# Fitting a nanobody to the β-sheet of ribosomal protein uS17

The chemical problem at this site was how to cover a sheet that offered little hydrophobic surface. On the target, small ribosomal subunit protein uS17 from the PVC group of bacteria, valine and threonine side chains lay among arginines, glutamates and a lysine, so a binder had to contend with both charges. Every structure and binding outcome here was predicted by computer, and none was measured.

Target sequence: MAQATETTTGRGPLVGTMTGVVTSDKRDKTRTVEVNYSVKHEKYGKYLRRSTRYQVHDEKNEAKLGDTVQIARCRPLSKTKTFRLVKVVETKTL

Starting nanobody: QVQLVESGGGLVQAEGSLRLSCLVSGDISYALFMGWYRQAPGKQREFVARILFSGLTDYADSVRGRFTISKDNSKKTLYLQMGSLQPEDTAVYYCRLRDYNSYWGQGTQVTVSS

The predicted pose of the binder on its target:
Amino acid sequence: MAQATETTTGRGPLVGTMTGVVTSDKRDKTRTVEVNYSVKHEKYGKYLRRSTRYQVHDEKNEAKLGDTVQIARCRPLSKTKTFRLVKVVETKTL
Amino acid sequence: QVQLVESGGGLVQAEGSLRLSCLVSGDISYALFMGWYRQAPGKQREFVARILFSGLTDYADSVRGRFTISKDNSKKTLYLQMGSLQPEDTAVYYCRLRDYNSYWGQGTQVTVSS
């Protein structure tokens, strides 16, 4: 269970994490991460699978192309960069 | 519980081709990715290829241009088309599905003779 203090007191990153795969590591301190999720079809209750790519801040350039990572929302660092790297869960080679 | 079963391995001559299949007992459309790994005797398991939910693919440098990964969600099957095979490609090949957990098949032996 995440600590309750991670749930948003004051100015800080949003709490909550998602798991995704790094699809680009070409930019300094920025990674593109693909996250997939399910959306329930309102009419019939059938689930649909979708994906979104996020621009993720990686201050130390830790995540590399192909890594599985956890990311969390943060205050916007730029127009398109509203997530940060929490950790590398698994490298591509593992 | 998800089960993965590889097939299509065997003995093939150098420069030959082989197609591996991986049948999954559950829906594969949820996976973050599916992939192929291999383990040669005395070596650690290594990444070969993977395909993301979006269809994006990635390959180990040693196989890029020779191997092609694909999937068919309706048949719940992952494929690896292997071309220009070399003796160094000899290994047990494992199918993997990554979701919240990682699921592995039992492996299929590929042996490339010179």

Residues are numbered sequentially along each chain, not by an antibody scheme. Each variant was built on the baseline, the best design up to that point.

## The central strands and the Lys92 edge

The first variant combined F33Y, L56R and R98Y. The binder's Phe33 had rested on target Val21 and Leu56 on Thr23, while Arg98 grazed Thr68, Val89 and Glu90. Predicted affinity decreased sharply, and no reliable complex emerged. Adding a hydroxyl or a charge at a nonpolar contact may have been costly, but no single substitution could be blamed.

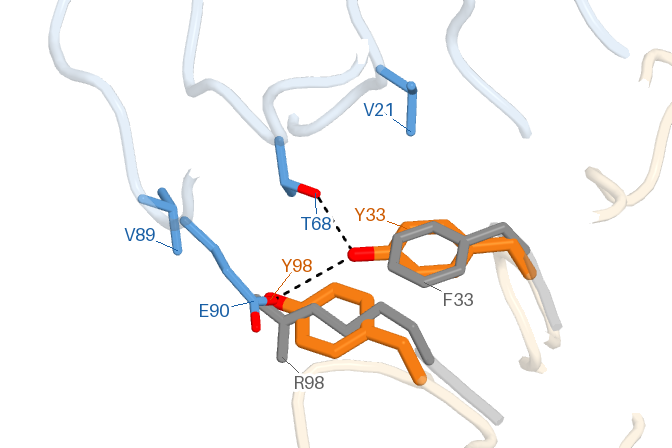
F33Y and R98Y near target Val21, Thr68, Val89 and Glu90, with old side chains gray, new ones orange and target residues blue. Here and below, any dashes link polar atoms that lie close in one sampled model; the text counts only contacts that most of the models share.

R50Q replaced a CDR2 arginine that hydrogen-bonded to the backbone of target Gly66 and lay against Lys92. Predicted affinity increased, making this the baseline. Gln50 only brushed Val21, Gly66 and Lys92, while the binder's Trp104 gained contact with target Leu94. Removing a positive charge beside a lysine plausibly outweighed the lost hydrogen bond.

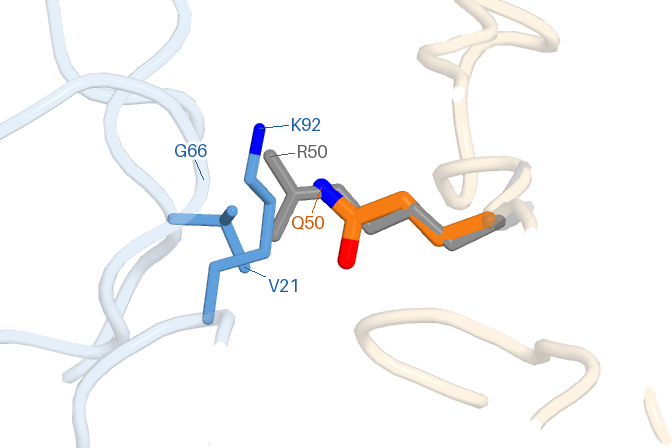
R50Q near target Val21, Gly66 and Lys92, with the old binder laid onto the new pose.

Next came Y30S, R98F and Y100N together. The binder's Tyr30 had made backbone hydrogen bonds to target Asn36 and Arg49, Arg98 had skimmed the area around Thr68, and Tyr100 had no steady partner. The set was predicted to strengthen binding, and all three joined Gln50 in the baseline. Ser30 retained only faint contact, but Phe98 settled against target Thr68 and Asn100 hydrogen-bonded to Thr19. Threonine offers both a methyl and a hydroxyl, which could suit these new partners, though their contributions were not separated.

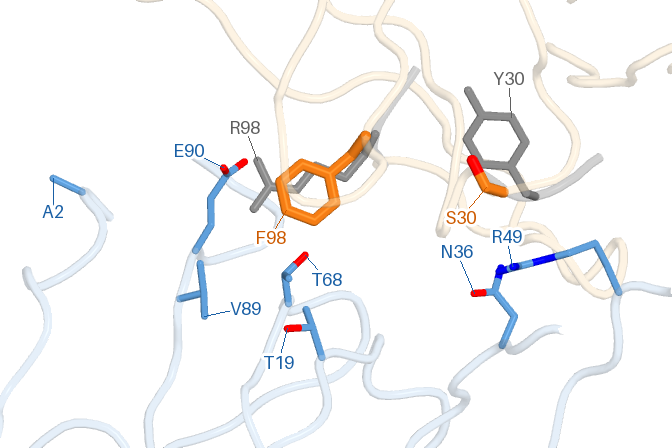
Y30S and R98F with target Ala2, Thr19, Asn36, Arg49, Thr68, Val89 and Glu90.

D58W exchanged an aspartate that touched target Leu65 and formed a salt bridge with Lys92. Predicted affinity fell steeply. Trp58 lay against Leu65 and Gly66, and the nanobody shifted. It gained CDR1 backbone hydrogen bonds to target Asn36 and Arg49, but its Tyr37 left Leu94 and its Ser54 lost a bond to Arg53. The missing charge and added bulk probably both mattered.

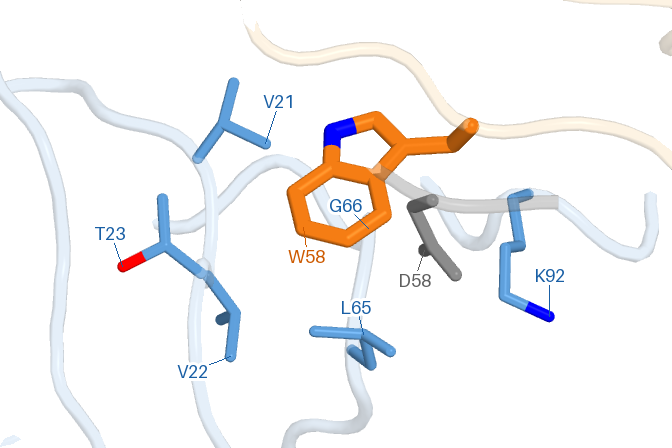
D58W with target Val21, Val22, Thr23, Leu65, Gly66 and Lys92.

## CDR1 and the polar contacts on either side

L32S shortened the CDR1 leucine that sat against target Thr19. This was predicted to weaken binding greatly, leaving no dependable pose. Serine probably could not supply the nonpolar surface that leucine had provided.

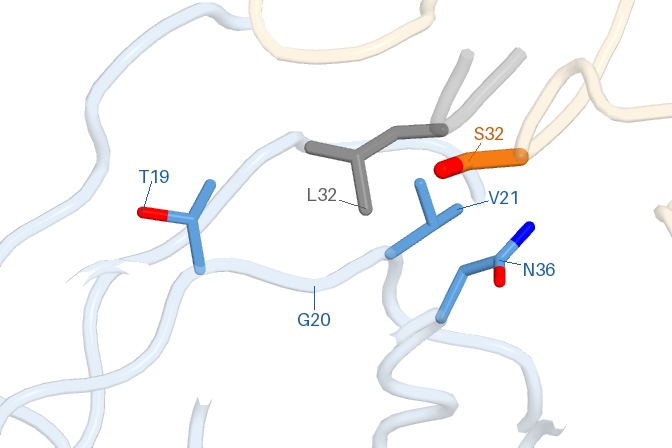
L32S beside target Thr19, Gly20, Val21 and Asn36.

S30N, L32F and F33I changed CDR1 together, where Ser30 lightly met target Asn36 and Arg49, Leu32 met Thr19, and Phe33 met Val21. Predicted affinity dropped far below the baseline, and the model could not place the binder with confidence. Positions 32 and 33 stayed hydrophobic, so shape may have mattered, although Asn30 could also have contributed.

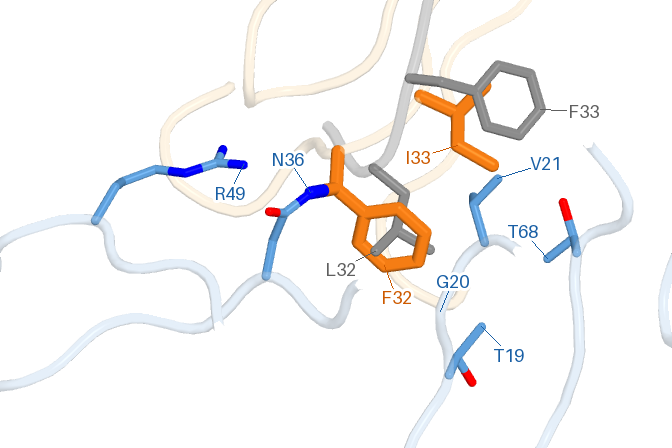
L32F and F33I with target Thr19, Gly20, Val21, Asn36, Arg49 and Thr68.

S54T added a methyl group to a CDR2 serine that hydrogen-bonded to target Glu34 through both backbone and side chain, and also to Arg53. A large decrease in predicted affinity followed, with no trustworthy pose. Threonine kept the hydroxyl, so its branching may have crowded the site or turned that group away from its partners.

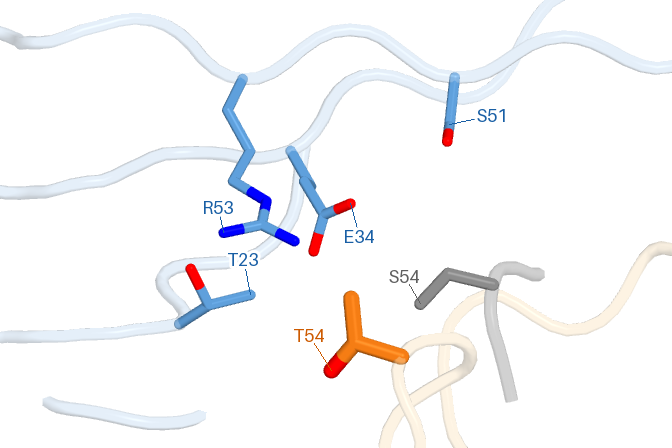
S54T among target Thr23, Glu34, Ser51 and Arg53.

S30R, R96L and N100T altered the binder's light contact with target Asn36 and Arg49, its salt bridge to Glu90 and its hydrogen bond to Thr19, respectively. Together they were predicted to weaken binding severely, and the complex became uncertain. Losing the ion pair and putting an arginine near Arg49 were both plausible causes.

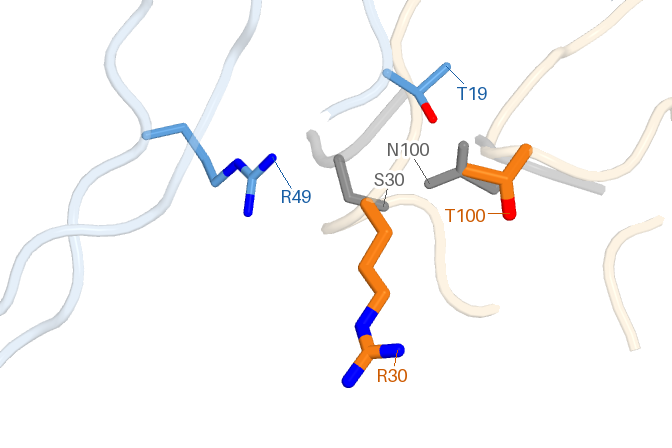
S30R and N100T near target Thr19 and Arg49, with the variant laid onto the earlier design's pose.

## Around the rim of the site

D58L returned to the aspartate that touched target Leu65 and paired with Lys92. Predicted affinity decreased, though less than with tryptophan. Leu58 kept the Leu65 contact without the salt bridge, and the binder's Asn100 lost its bond to Thr19. Both hydrophobic replacements fell short, suggesting that the negative charge was valuable.

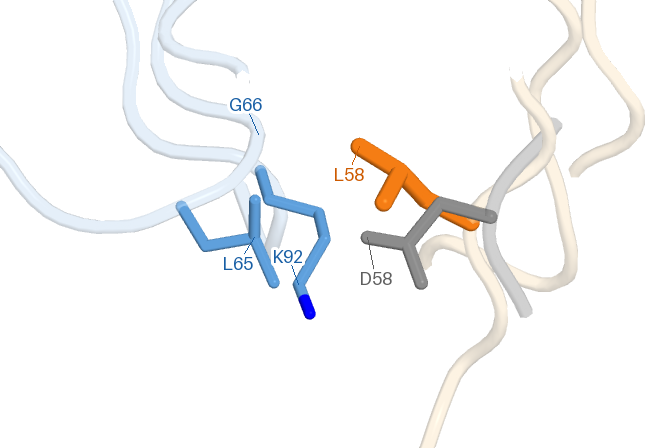
D58L beside target Leu65, Gly66 and Lys92.

N100Y restored the original CDR3 tyrosine in place of the asparagine bonded to target Thr19. The reversion was predicted to weaken binding greatly, and no convincing pose remained. Earlier designs had docked with Tyr100, so the ring was not inherently incompatible. The hydrogen bond may have become more important once positions 30 and 98 had changed.

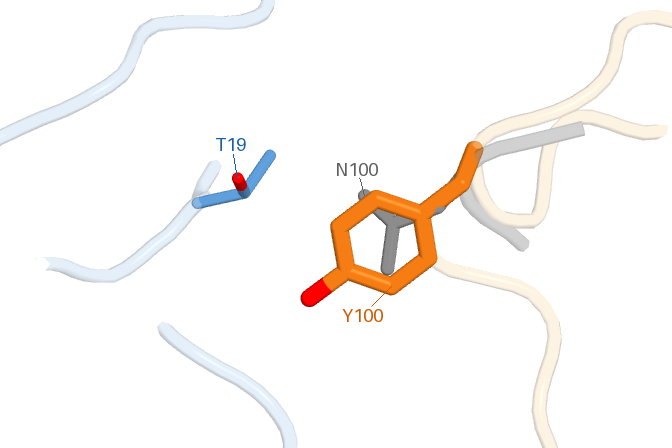
N100Y near target Thr19.

L32H put an imidazole where the binder's leucine met target Thr19. Predicted affinity decreased heavily, with no well-defined complex. Alongside the serine result, this suggested that the position needed a nonpolar side chain, since neither a small nor a larger polar one served.

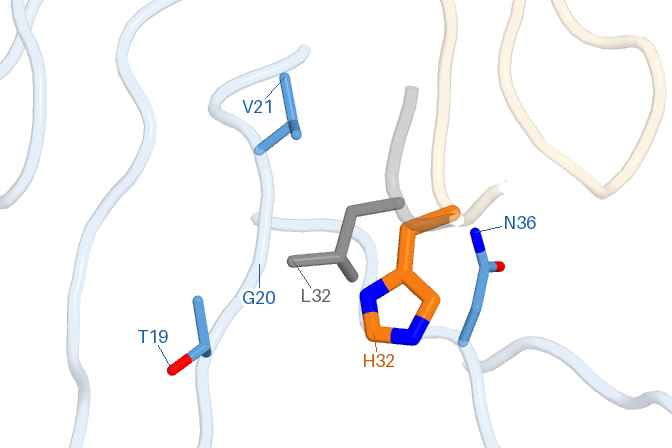
L32H with target Thr19, Gly20, Val21 and Asn36.

F53R replaced the CDR2 ring that lay across target Asn36, Arg49, Arg50 and Ser51. Binding was predicted to be much weaker, and the binder found no reliable position. An aromatic ring can lie comfortably along arginine side chains, whereas another arginine probably brought repulsion.

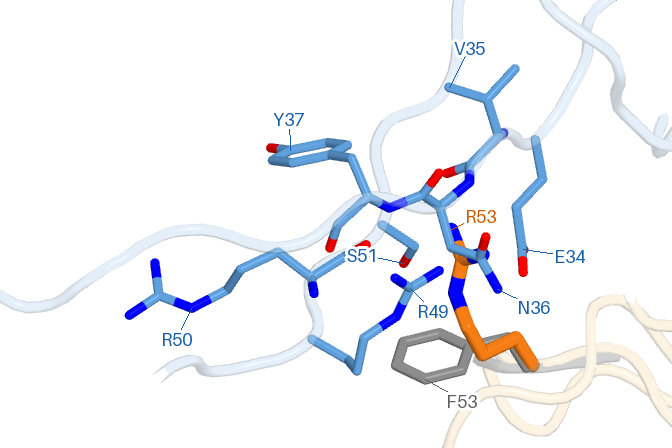
F53R near target Glu34, Val35, Asn36, Tyr37, Arg49, Arg50 and Ser51, with the variant laid onto the earlier design's pose.

R96G removed the binder side chain that formed a salt bridge with target Glu90. Predicted affinity plunged, and no credible pose was found. As with the earlier variant containing Leu96, loss of the ion pair was a likely cause, though glycine may also have loosened CDR3.

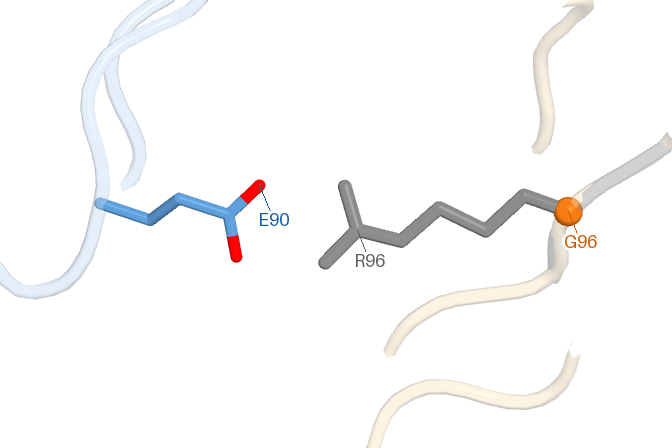
R96G and target Glu90, with the variant laid onto the earlier design's pose.

## CDR2 and the Val21 patch

Y59N changed a CDR2 tyrosine that only grazed target Lys92. Predicted affinity was essentially unchanged, and the baseline kept tyrosine. Asn59 had no steady partner, while the binder's Ser29 picked up contact with target Arg49. Position 59 seemed too peripheral to matter much.

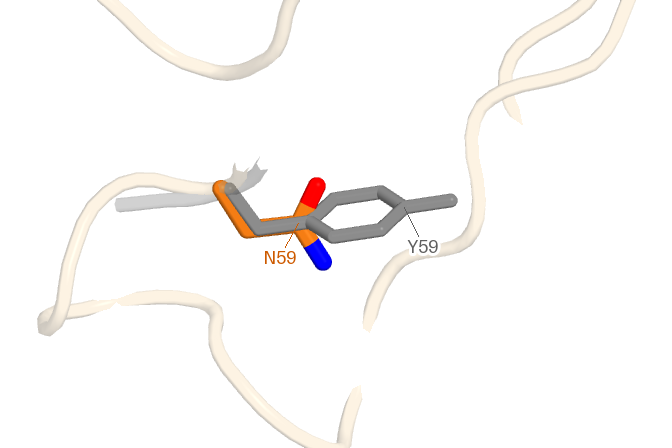
Y59N, with no target residue close enough to be drawn.

F33L traded the binder's ring on target Val21 for an aliphatic side chain. This was predicted to weaken binding. Leu33 still met Val21, and new contacts appeared from the binder's Tyr37 to the Lys92 backbone, Phe98 to Val89 and Ser102 to Glu90, while Ser54 lost its bond to Arg53. The contacts alone did not explain the decline, but phenylalanine may have filled the space better.

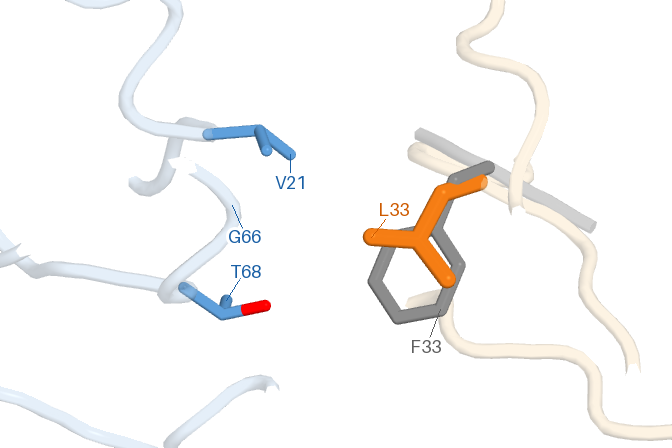
F33L with target Val21, Gly66 and Thr68.

L52T, F53D and L56E made CDR2 more polar. Leu52 had covered target Val21 and Glu34, Phe53 the patch around Arg49, and Leu56 Thr23. Predicted affinity decreased drastically, with no dependable complex. Although acids might seem suited to the nearby arginines, they apparently could not make up for the combined loss of hydrophobic surface.

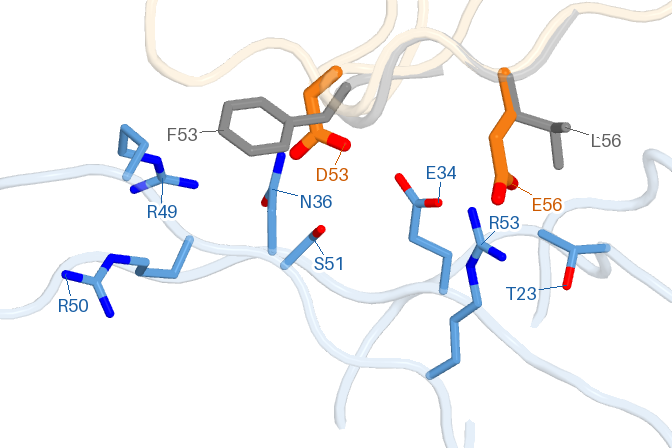
F53D and L56E near target Thr23, Glu34, Asn36, Arg49, Arg50, Ser51 and Arg53, with the variant laid onto the earlier design's pose.

## What this surface wants

The best design carried Y30S, R50Q, R98F and Y100N. Its predicted affinity was higher than that of the starting nanobody, and its interface was modelled with moderate confidence.

Final nanobody: QVQLVESGGGLVQAEGSLRLSCLVSGDISSALFMGWYRQAPGKQREFVAQILFSGLTDYADSVRGRFTISKDNSKKTLYLQMGSLQPEDTAVYYCRLFDNNSYWGQGTQVTVSS

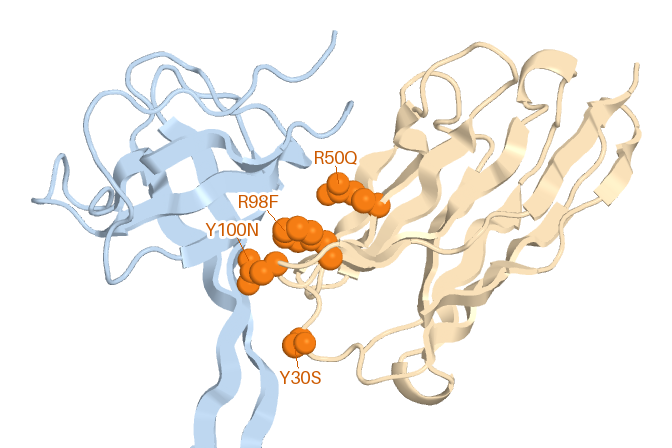
The final complex, with the target pale blue, the binder pale orange and side chains that differ from the start as orange spheres.

The predictions favored hydrophobic cover across the sheet: binder Leu32 on target Thr19, Phe33 on Val21, and an aromatic Phe53 over the Arg49 patch. Leu52 on Val21, Leu56 on Thr23 and Phe98 on Thr68 fitted that pattern, though they were only changed in combinations.

Around this cover, they favored specific polar partners: an acidic Asp58 for target Lys92, a basic Arg96 for Glu90, a small Ser54 for Glu34 and Arg53, and, in this background, Asn100 for Thr19. Neutral glutamine was preferred to arginine at binder position 50. The changes to avoid, by these predictions, were polar replacements for the hydrophobic contacts, positive charge beside the target's basic residues, branching at position 54 and the loss of either salt bridge.